# Shaping a nanobody to a cyanobacterial glutaredoxin

This site on a glutaredoxin from an unclassified cyanobacterium poses a mixed chemical problem. Aromatic side chains and an exposed strand lie beside an acidic helix, so a binder must cover greasy surface while satisfying polar groups that would otherwise bond to water. The binder here is a 121-residue nanobody. All structures and outcomes below are computed predictions, and none has been measured.

Target sequence: MTTTTDPQALEAEILSEITTHKICAFTKGSKAMPRCGFTMQLKQFFDNLGYPYEFVDVLENMEKRDKLSQMTNWPTLPKVFIGGKFYGDTDILDEMVANGDLETLLKATFDGEAPAQS

Starting nanobody: QVQLVESGGRLVQTGGSLRLSCAASGDSISKYVMGWFRQAPGKEREFVAAITRRSGKTYYADSVAGRFTISRDNAKNTVALQMNSLKPEDTAIYYCAAFEPGEGPLGWQYWGQGTQVTVSS

Predicted complex (target, then binder):
């Protein structure tokens, strides 16, 4: 028998995670143990940039994955949030790298602080 | 500020094909991830397909993969959904939508009014 998580509490948890971290991604696997090629790609991507980031591992949490998909109307993981705003997955971030928009966004998000050297 | 208007929905027989079109005005679709959603009577709206802004990578719901193809034409400011091998369960109102990354905490900020697709058995 299982206890169903309160849907309003689950949404509040997700919103808290999104706002607590300047870069927050919901992923299959953690930073220490990525479980999907896209999670690994995202880890390498942010490691190279040098800004602090957090992964929330939702691989074995179907209720949270379903709530995230409902909230964003986006079908896949990872789901990336920067500055409390949704930016989609790795492909959308790759487009922003190519045109310089991501660097501009991250500098603004971190108040102009330079990234740590990688 | 982008307005989206779908067209092309109609009655088709099982196994048939149909092409939906979404015309955008008020802004260029080049800055949006574009997508299609559908809602059958009494069901929640569900994701159907999306296409990214620059790379053109496509995403499909498992239920339509291999049968539907999304495309975009930035010069004409349109998005299309080619639907092949249609089944009765594809019957729904189909919505065009636009997602500007970073415009709010959640995605898909702009929606069309929808076009009805009915697939008879």
């Amino acid at each position: 028998m299982t206890t169903t998580t309160d849907p309003q509490a689950l949404e509040a948890e997700i919103l808290s995670e999104i706002t607590t971290h300047k870069i927050c991604a919901f992923t299959k696997g953690s930073k220490a143990m990525p479980r999907c090629g896209f999670t690994m790609q995202l880890k390498q991507f942010f490691d190279n940039l040098g800004y602090p980031y957090e992964f929330v591992d939702v691989l074995e949490n179907m209720e949270k994955r379903d709530k995230l998909s409902q909230m964003t109307n986006w079908p896949t993981l990872p789901k990336v949030f920067i500055g409390g705003k949704f930016y989609g997955d790795t492909d959308i971030l790759d487009e922003m790298v190519a045109n310089g928009d991501l660097e501009t966004l991250l500098k603004a998000t971190f108040d102009g602080e330079a990234p740590a050297q990688s | 500020q982008v307005q989206l208007v779908e067209s092309g929905g109609r009655l088709v027989q099982t196994g048939g094909s149909l092409r939906l079109s979404c015309a955008a005005s008020g802004d260029s679709i080049s800055k949006y991830v574009m997508g299609w959603f559908r809602q059958a009577p009494g069901k929640e709206r569900e994701f159907v397909a999306a296409i990214t802004r620059r790379s053109g990578k496509t995403y499909y719901a498992d239920s339509v993969a291999g049968r539907f193809t999304i495309s975009r034409d930035n010069a004409k400011n349109t998005v299309a959904l080619q639907m092949n091998s249609l089944k009765p369960e594809d019957t729904a109102i189909y919505y065009c939508a636009a997602f500007e990354p970073g415009e709010g905490p959640l995605g898909w900020q702009y929606w069309g009014q929808g076009t009805q697709v009915t697939v008879s058995s």

Residues are numbered sequentially along each chain, not by an antibody scheme. Initially, the binder's CDR2 loop faces the helix carrying target Asp91 and Glu95, while CDR3 reaches target Trp74 and the strand around target Phe86. Each trial modifies the current lead, the best design so far, and is compared with it.

## Trial 1: Gly104 to Tyr

In the Gly104 to Tyr variant, the predicted interaction with the target is preserved. This CDR3 glycine makes a backbone hydrogen bond with target Phe86, whereas tyrosine finds no lasting contact. Binder Leu106 moves from target Met71 to Phe81. The backbone bond appears dispensable, but the ring adds nothing, and the current lead stays.

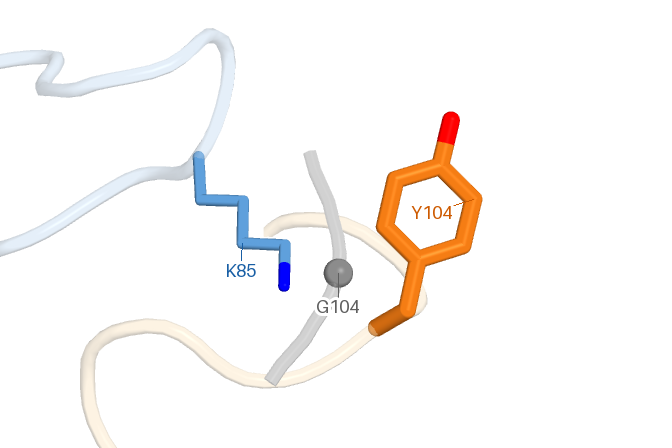
Gly104 to Tyr near target Lys85, with the old side chain gray, the new one orange and target residues blue. In every panel, a dashed line is a polar contact in that particular model; a bond that most other predictions lack is treated as absent in the text.

## Trial 2: Phe99 to Leu

With Phe99 to Leu, predicted binding suffers badly. The CDR3 phenylalanine rests against target Trp74, Phe86 and Gly88, and with leucine the binder cannot be placed reliably. A smaller, branched side chain probably cannot substitute for a flat ring among these aromatics. Phe99 stays.

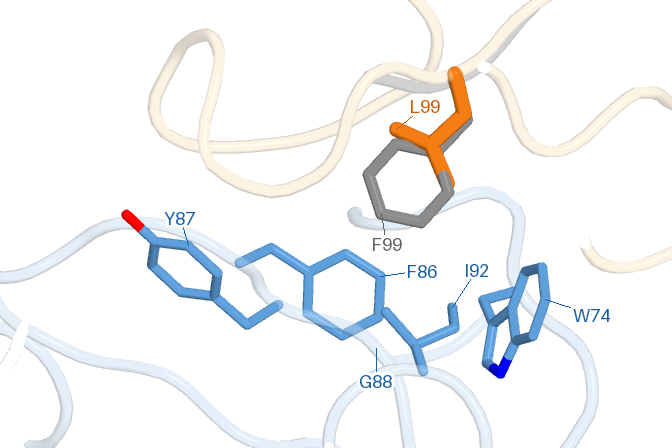
Phe99 to Leu beside target Trp74, Phe86, Tyr87, Gly88 and Ile92.

## Trial 3: Trp108 to Phe

Predicted affinity for Trp108 to Phe is improved. In CDR3, phenylalanine gives up tryptophan's hydrogen bond to the backbone of target Asn73 but still lies against Asn73 and Trp74. Binder Trp111 now reaches target Asn73, and binder Arg54 reaches target Asn99. The smaller ring may let its neighbors settle closer. This becomes the current lead.

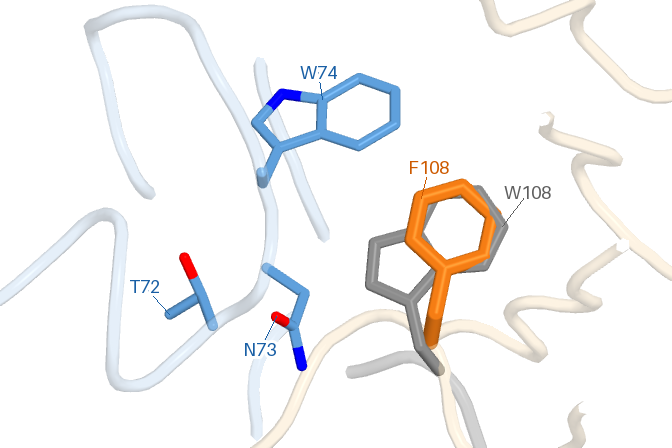
Trp108 to Phe beside target Thr72, Asn73 and Trp74.

## Trial 4: Glu103 to Ala

Glu103 to Ala leaves predicted binding level with the current lead. Both side chains only graze target Lys85, suggesting that this CDR3 charge contributes little. Binder Arg54 also leaves target Asn99, at no evident cost. The replacement is not kept.

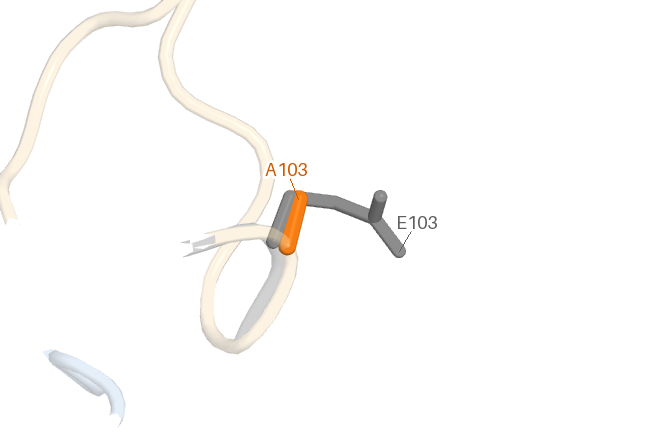
Glu103 to Ala, with no target residue close enough to be drawn.

## Trial 5: Ser55 to Arg, Glu103 to Ser

With Ser55 to Arg and Glu103 to Ser, the modelled interaction is strengthened. In CDR2, arginine loses serine's side-chain hydrogen bond to target Glu95 but keeps the backbone one, lies along the helix and forms a salt bridge with target Asp94. Ser103 holds no contact, while binder Phe108 gains a backbone bond with target Thr72. A long, positive side chain suits this acidic helix, though its share of the gain is not isolated. Both replacements are carried forward.

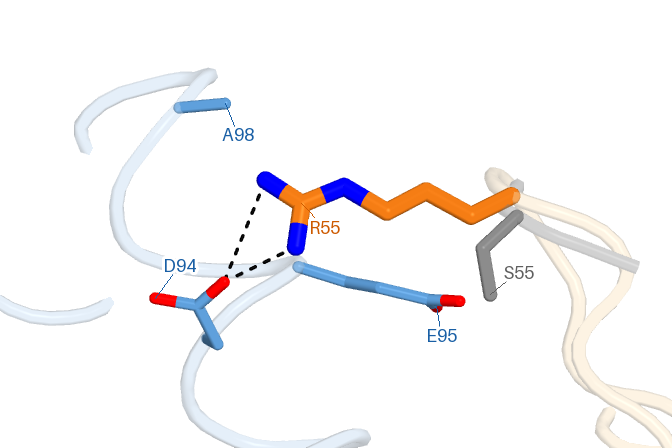
Ser55 to Arg beside target Asp94, Glu95 and Ala98.

## Trial 6: Arg54 to His, Gly102 to Leu

For Arg54 to His with Gly102 to Leu, predicted binding falls sharply. In the current lead, Arg54 lies against target Glu95, and Gly102 pairs its backbone with target Phe86. The variant has no dependable placement. Lost positive charge or crowding at the strand could be responsible, and neither replacement is kept.

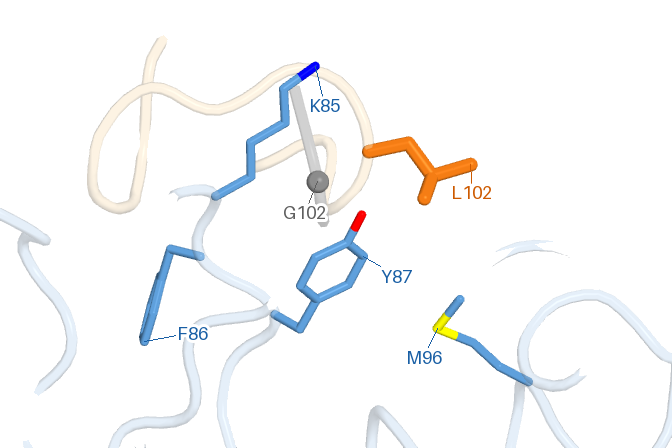
Gly102 to Leu, laid onto the earlier design's pose, near target Lys85, Phe86, Tyr87 and Met96.

## Trial 7: Gly104 to Thr, Gly107 to Asn

Expected affinity for Gly104 to Thr with Gly107 to Asn is severely compromised. These CDR3 glycines lose their backbone bonds with target Phe86 and Thr72, respectively. Asn107 hydrogen-bonds to target Asn73, but binder Phe99 leaves target Trp74 and Gly88. Since position 104 tolerated tyrosine, threonine's branching or the loss of Gly107 may distort the loop. The pair is dropped.

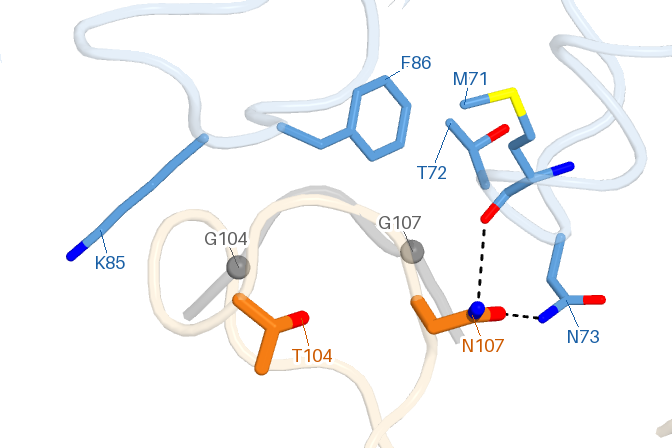
Gly104 to Thr and Gly107 to Asn near target Met71, Thr72, Asn73, Lys85 and Phe86.

## Trial 8: Phe99 to Tyr, Phe108 to His

Phe99 to Tyr with Phe108 to His puts predicted binding far below the current lead. Both phenylalanines touch target Trp74, and the variant yields no trustworthy complex. Each new ring is more polar and may be costly to bury, though their effects cannot be separated. Both phenylalanines stay.

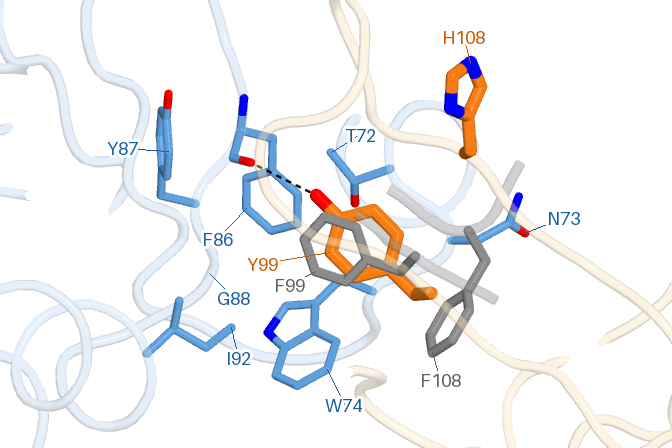
Phe99 to Tyr and Phe108 to His around target Asn73, Trp74, Phe86 and Tyr87.

## Trial 9: Arg54 to Pro, Phe99 to Leu

In the variant with Arg54 to Pro and Phe99 to Leu, the predicted interaction is greatly weakened. Proline, which has no backbone NH to donate, loses target Glu95, and binder Arg55 comes off the helix too. Leu99 retains only target Phe86. Leucine was already damaging alone, so proline's cost is uncertain. Neither is kept.

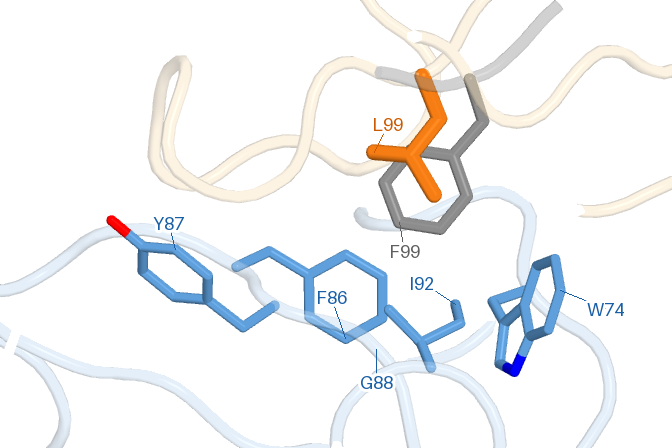
Phe99 to Leu near target Trp74, Phe86, Tyr87, Gly88 and Ile92.

## Trial 10: Tyr59 to Trp

With Tyr59 to Trp, modelled binding suffers. Like tyrosine, tryptophan at this CDR2 position touches target Trp74 and hydrogen-bonds to target Asp89, and it also reaches Asp91. However, binder Ala50 leaves target Trp74, and binder Arg55 loses its salt bridge. The larger ring may displace its neighbors. Tyr59 stays.

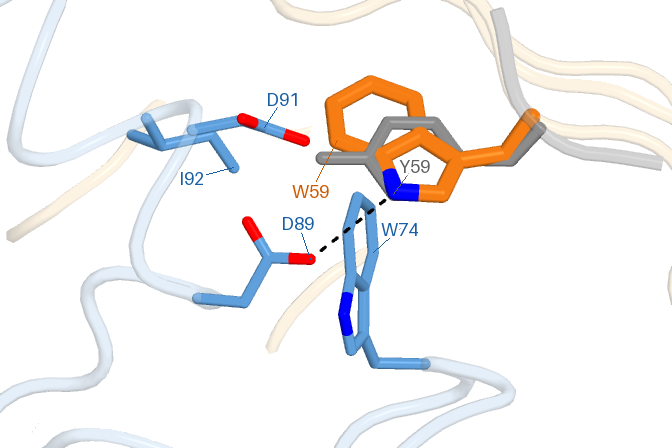
Tyr59 to Trp beside target Trp74, Asp89, Asp91 and Ile92.

## Trial 11: Gly102 to Pro, Pro105 to Leu

Predicted affinity for Gly102 to Pro with Pro105 to Leu is much reduced. Pro102 touches target Lys85 and Tyr87 but loses the backbone bond with Phe86. Leu105 reaches target Leu15, where proline only skimmed the surface, while binder Val33 leaves target Ile92. Moving a rigid proline along CDR3 probably reshapes the loop. The current lead stands.

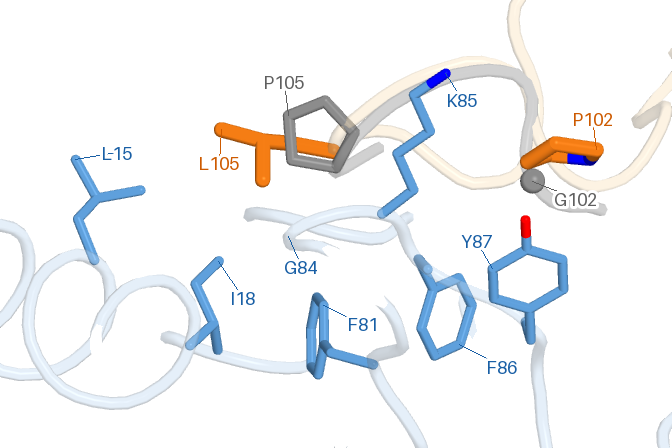
Gly102 to Pro and Pro105 to Leu near target Leu15, Lys85, Phe86 and Tyr87.

## Trial 12: Arg55 to Ser, Phe108 to Trp

Arg55 to Ser with Phe108 to Trp lowers predicted binding relative to the current lead. Restoring these starting residues removes the salt bridge with target Asp94 and the backbone bonds with target Thr72. Tryptophan's recovered hydrogen bond to target Asn73 apparently does not compensate. Arg55 and Phe108 remain.

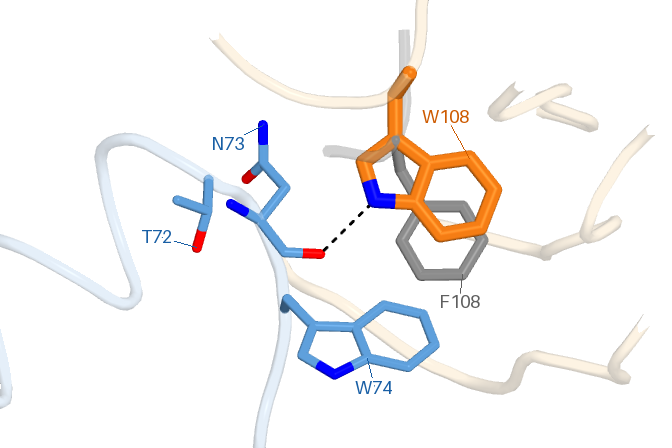
Phe108 to Trp beside target Thr72, Asn73 and Trp74.

## Trial 13: Tyr59 to Ile, Gly102 to Thr

With Tyr59 to Ile and Gly102 to Thr, the computed interaction is weakened. Isoleucine touches target Trp74 and Pro75 but cannot hydrogen-bond to Asp89, and threonine loses the pairing with target Phe86. The binder shifts, breaking the bonds from its Thr52 and Arg55 to target Glu95. Either replacement might cause the shift, and both are discarded.

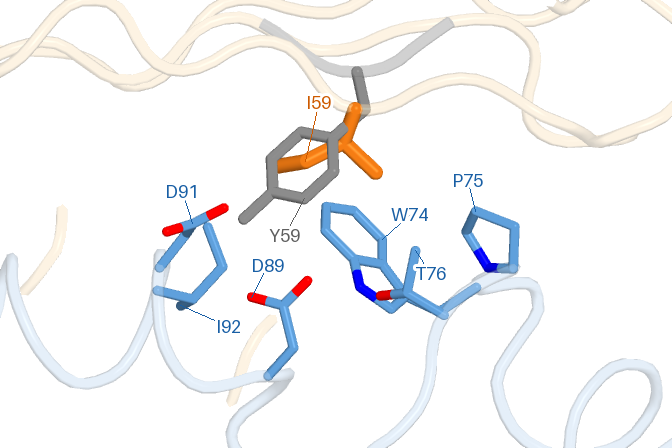
Tyr59 to Ile near target Trp74, Pro75, Thr76 and Asp89.

## Trial 14: Phe99 to Thr

For Phe99 to Thr, predicted binding drops steeply. Small, polar threonine holds none of the ring's contacts with target Trp74, Phe86, Tyr87 and Gly88. Binder Val33, Arg54 and Phe108 also lose contacts, suggesting that the ring seats the wider interface. Phe99 is retained.

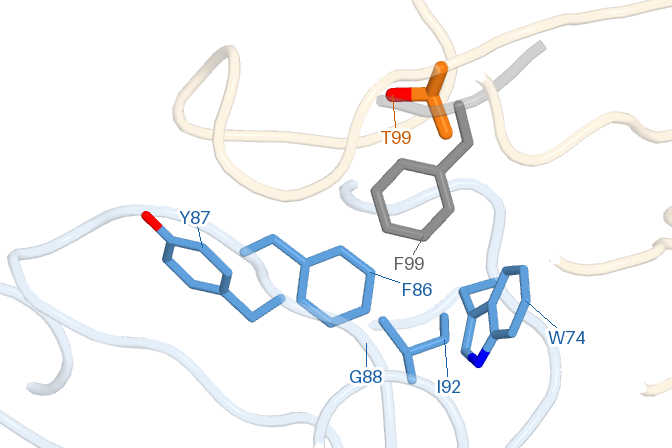
Phe99 to Thr beside target Trp74, Phe86, Tyr87, Gly88 and Ile92.

## Trial 15: Gly104 to Glu, Gln109 to Gly

Expected affinity for Gly104 to Glu with Gln109 to Gly is improved. Glutamate trades the backbone bond with target Phe86 for a salt bridge with target Lys85, and binder Leu106 moves from target Met71 onto Lys85 and Phe86. Position 109 holds no contact before or after. Charge pairing is a plausible explanation, but the new glycine could also ease the shape of CDR3. Both enter the current lead.

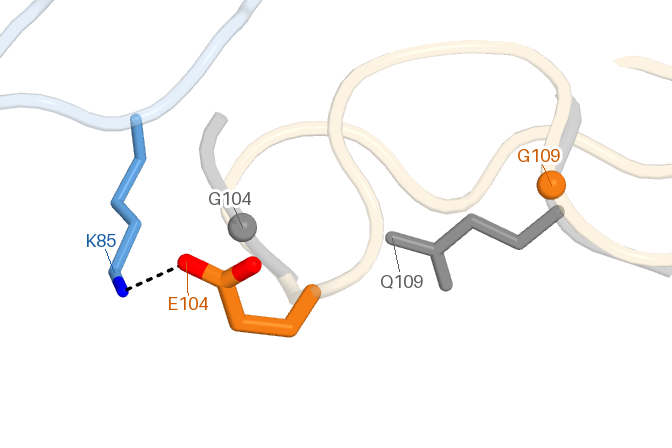
Gly104 to Glu and Gln109 to Gly, with target Lys85.

## Trial 16: Phe108 to Ile

Phe108 to Ile leaves predicted binding below the current lead. Isoleucine still touches target Asn73 but loses Trp74 and the backbone bonds with Thr72 and Asn73. Binder Phe99 also leaves target Trp74, and binder Glu104 loses its salt bridge. Hydrophobicity without a flat ring seems insufficient, so Phe108 stays.

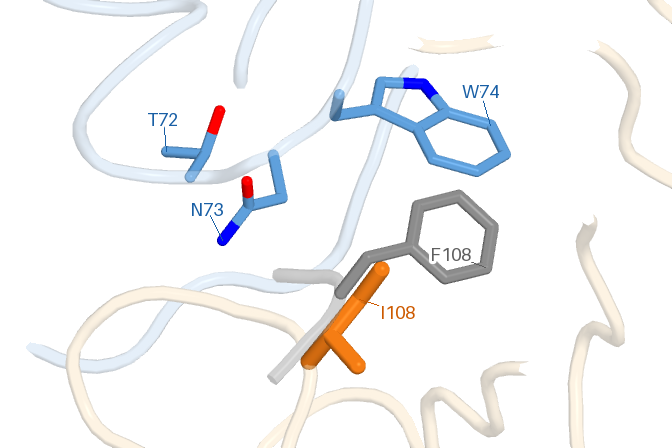
Phe108 to Ile beside target Thr72, Asn73 and Trp74.

## Trial 17: Pro101 to Asn

In the Pro101 to Asn variant, the modelled interaction is far weaker. Proline nestles against target Tyr87 and Ile92, whereas asparagine gives no reliable complex. It probably sacrifices both nonpolar contact and CDR3 rigidity. Pro101 stays.

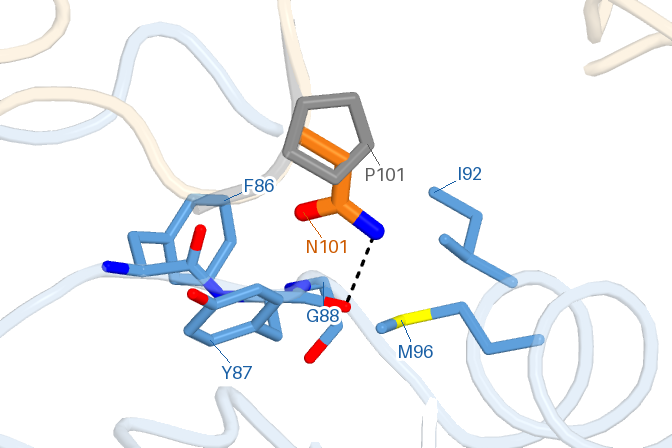
Pro101 to Asn near target Phe86, Tyr87, Gly88, Ile92 and Met96.

## What this target wants from a binder

The best design comes from trial 15 and differs from the start by Arg55, Ser103, Glu104, Phe108 and Gly109. Its interface is modelled with confidence, and it is predicted to bind far better than the starting nanobody.

Final nanobody: QVQLVESGGRLVQTGGSLRLSCAASGDSISKYVMGWFRQAPGKEREFVAAITRRRGKTYYADSVAGRFTISRDNAKNTVALQMNSLKPEDTAIYYCAAFEPGSEPLGFGYWGQGTQVTVSS

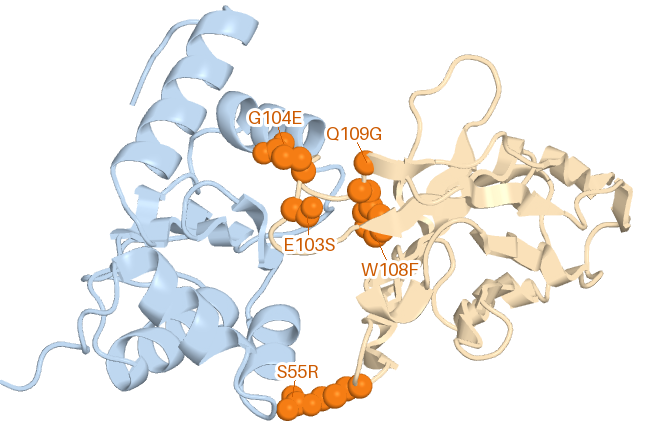
The final complex, with the target pale blue, the binder pale orange and side chains that differ from the start as orange spheres.

The predictions favor a nonpolar center, with binder Phe99 among target Trp74, Phe86 and Tyr87, and binder Pro101 against target Tyr87 and Ile92. At binder position 108, beside target Asn73 and Trp74, phenylalanine is preferred to tryptophan or isoleucine. At binder position 59, tyrosine touches target Trp74 and bonds to Asp89 without tryptophan's bulk.

Around this center, the favored designs match local charge. Binder Arg54, Arg55 and Lys57 pair with target Asp101, Asp94 and Asp91, respectively, while binder Thr52 bonds to target Glu95 and binder Glu104 meets target Lys85. Binder position 103 appears permissive.

The predictions argue against shrinking Phe99 or making position 101 polar. They also favor keeping binder Gly102 for backbone pairing with target Phe86, although it was only replaced alongside other residues. Above all, they disfavor adding a local contact at the expense of those that seat the rest of the binder.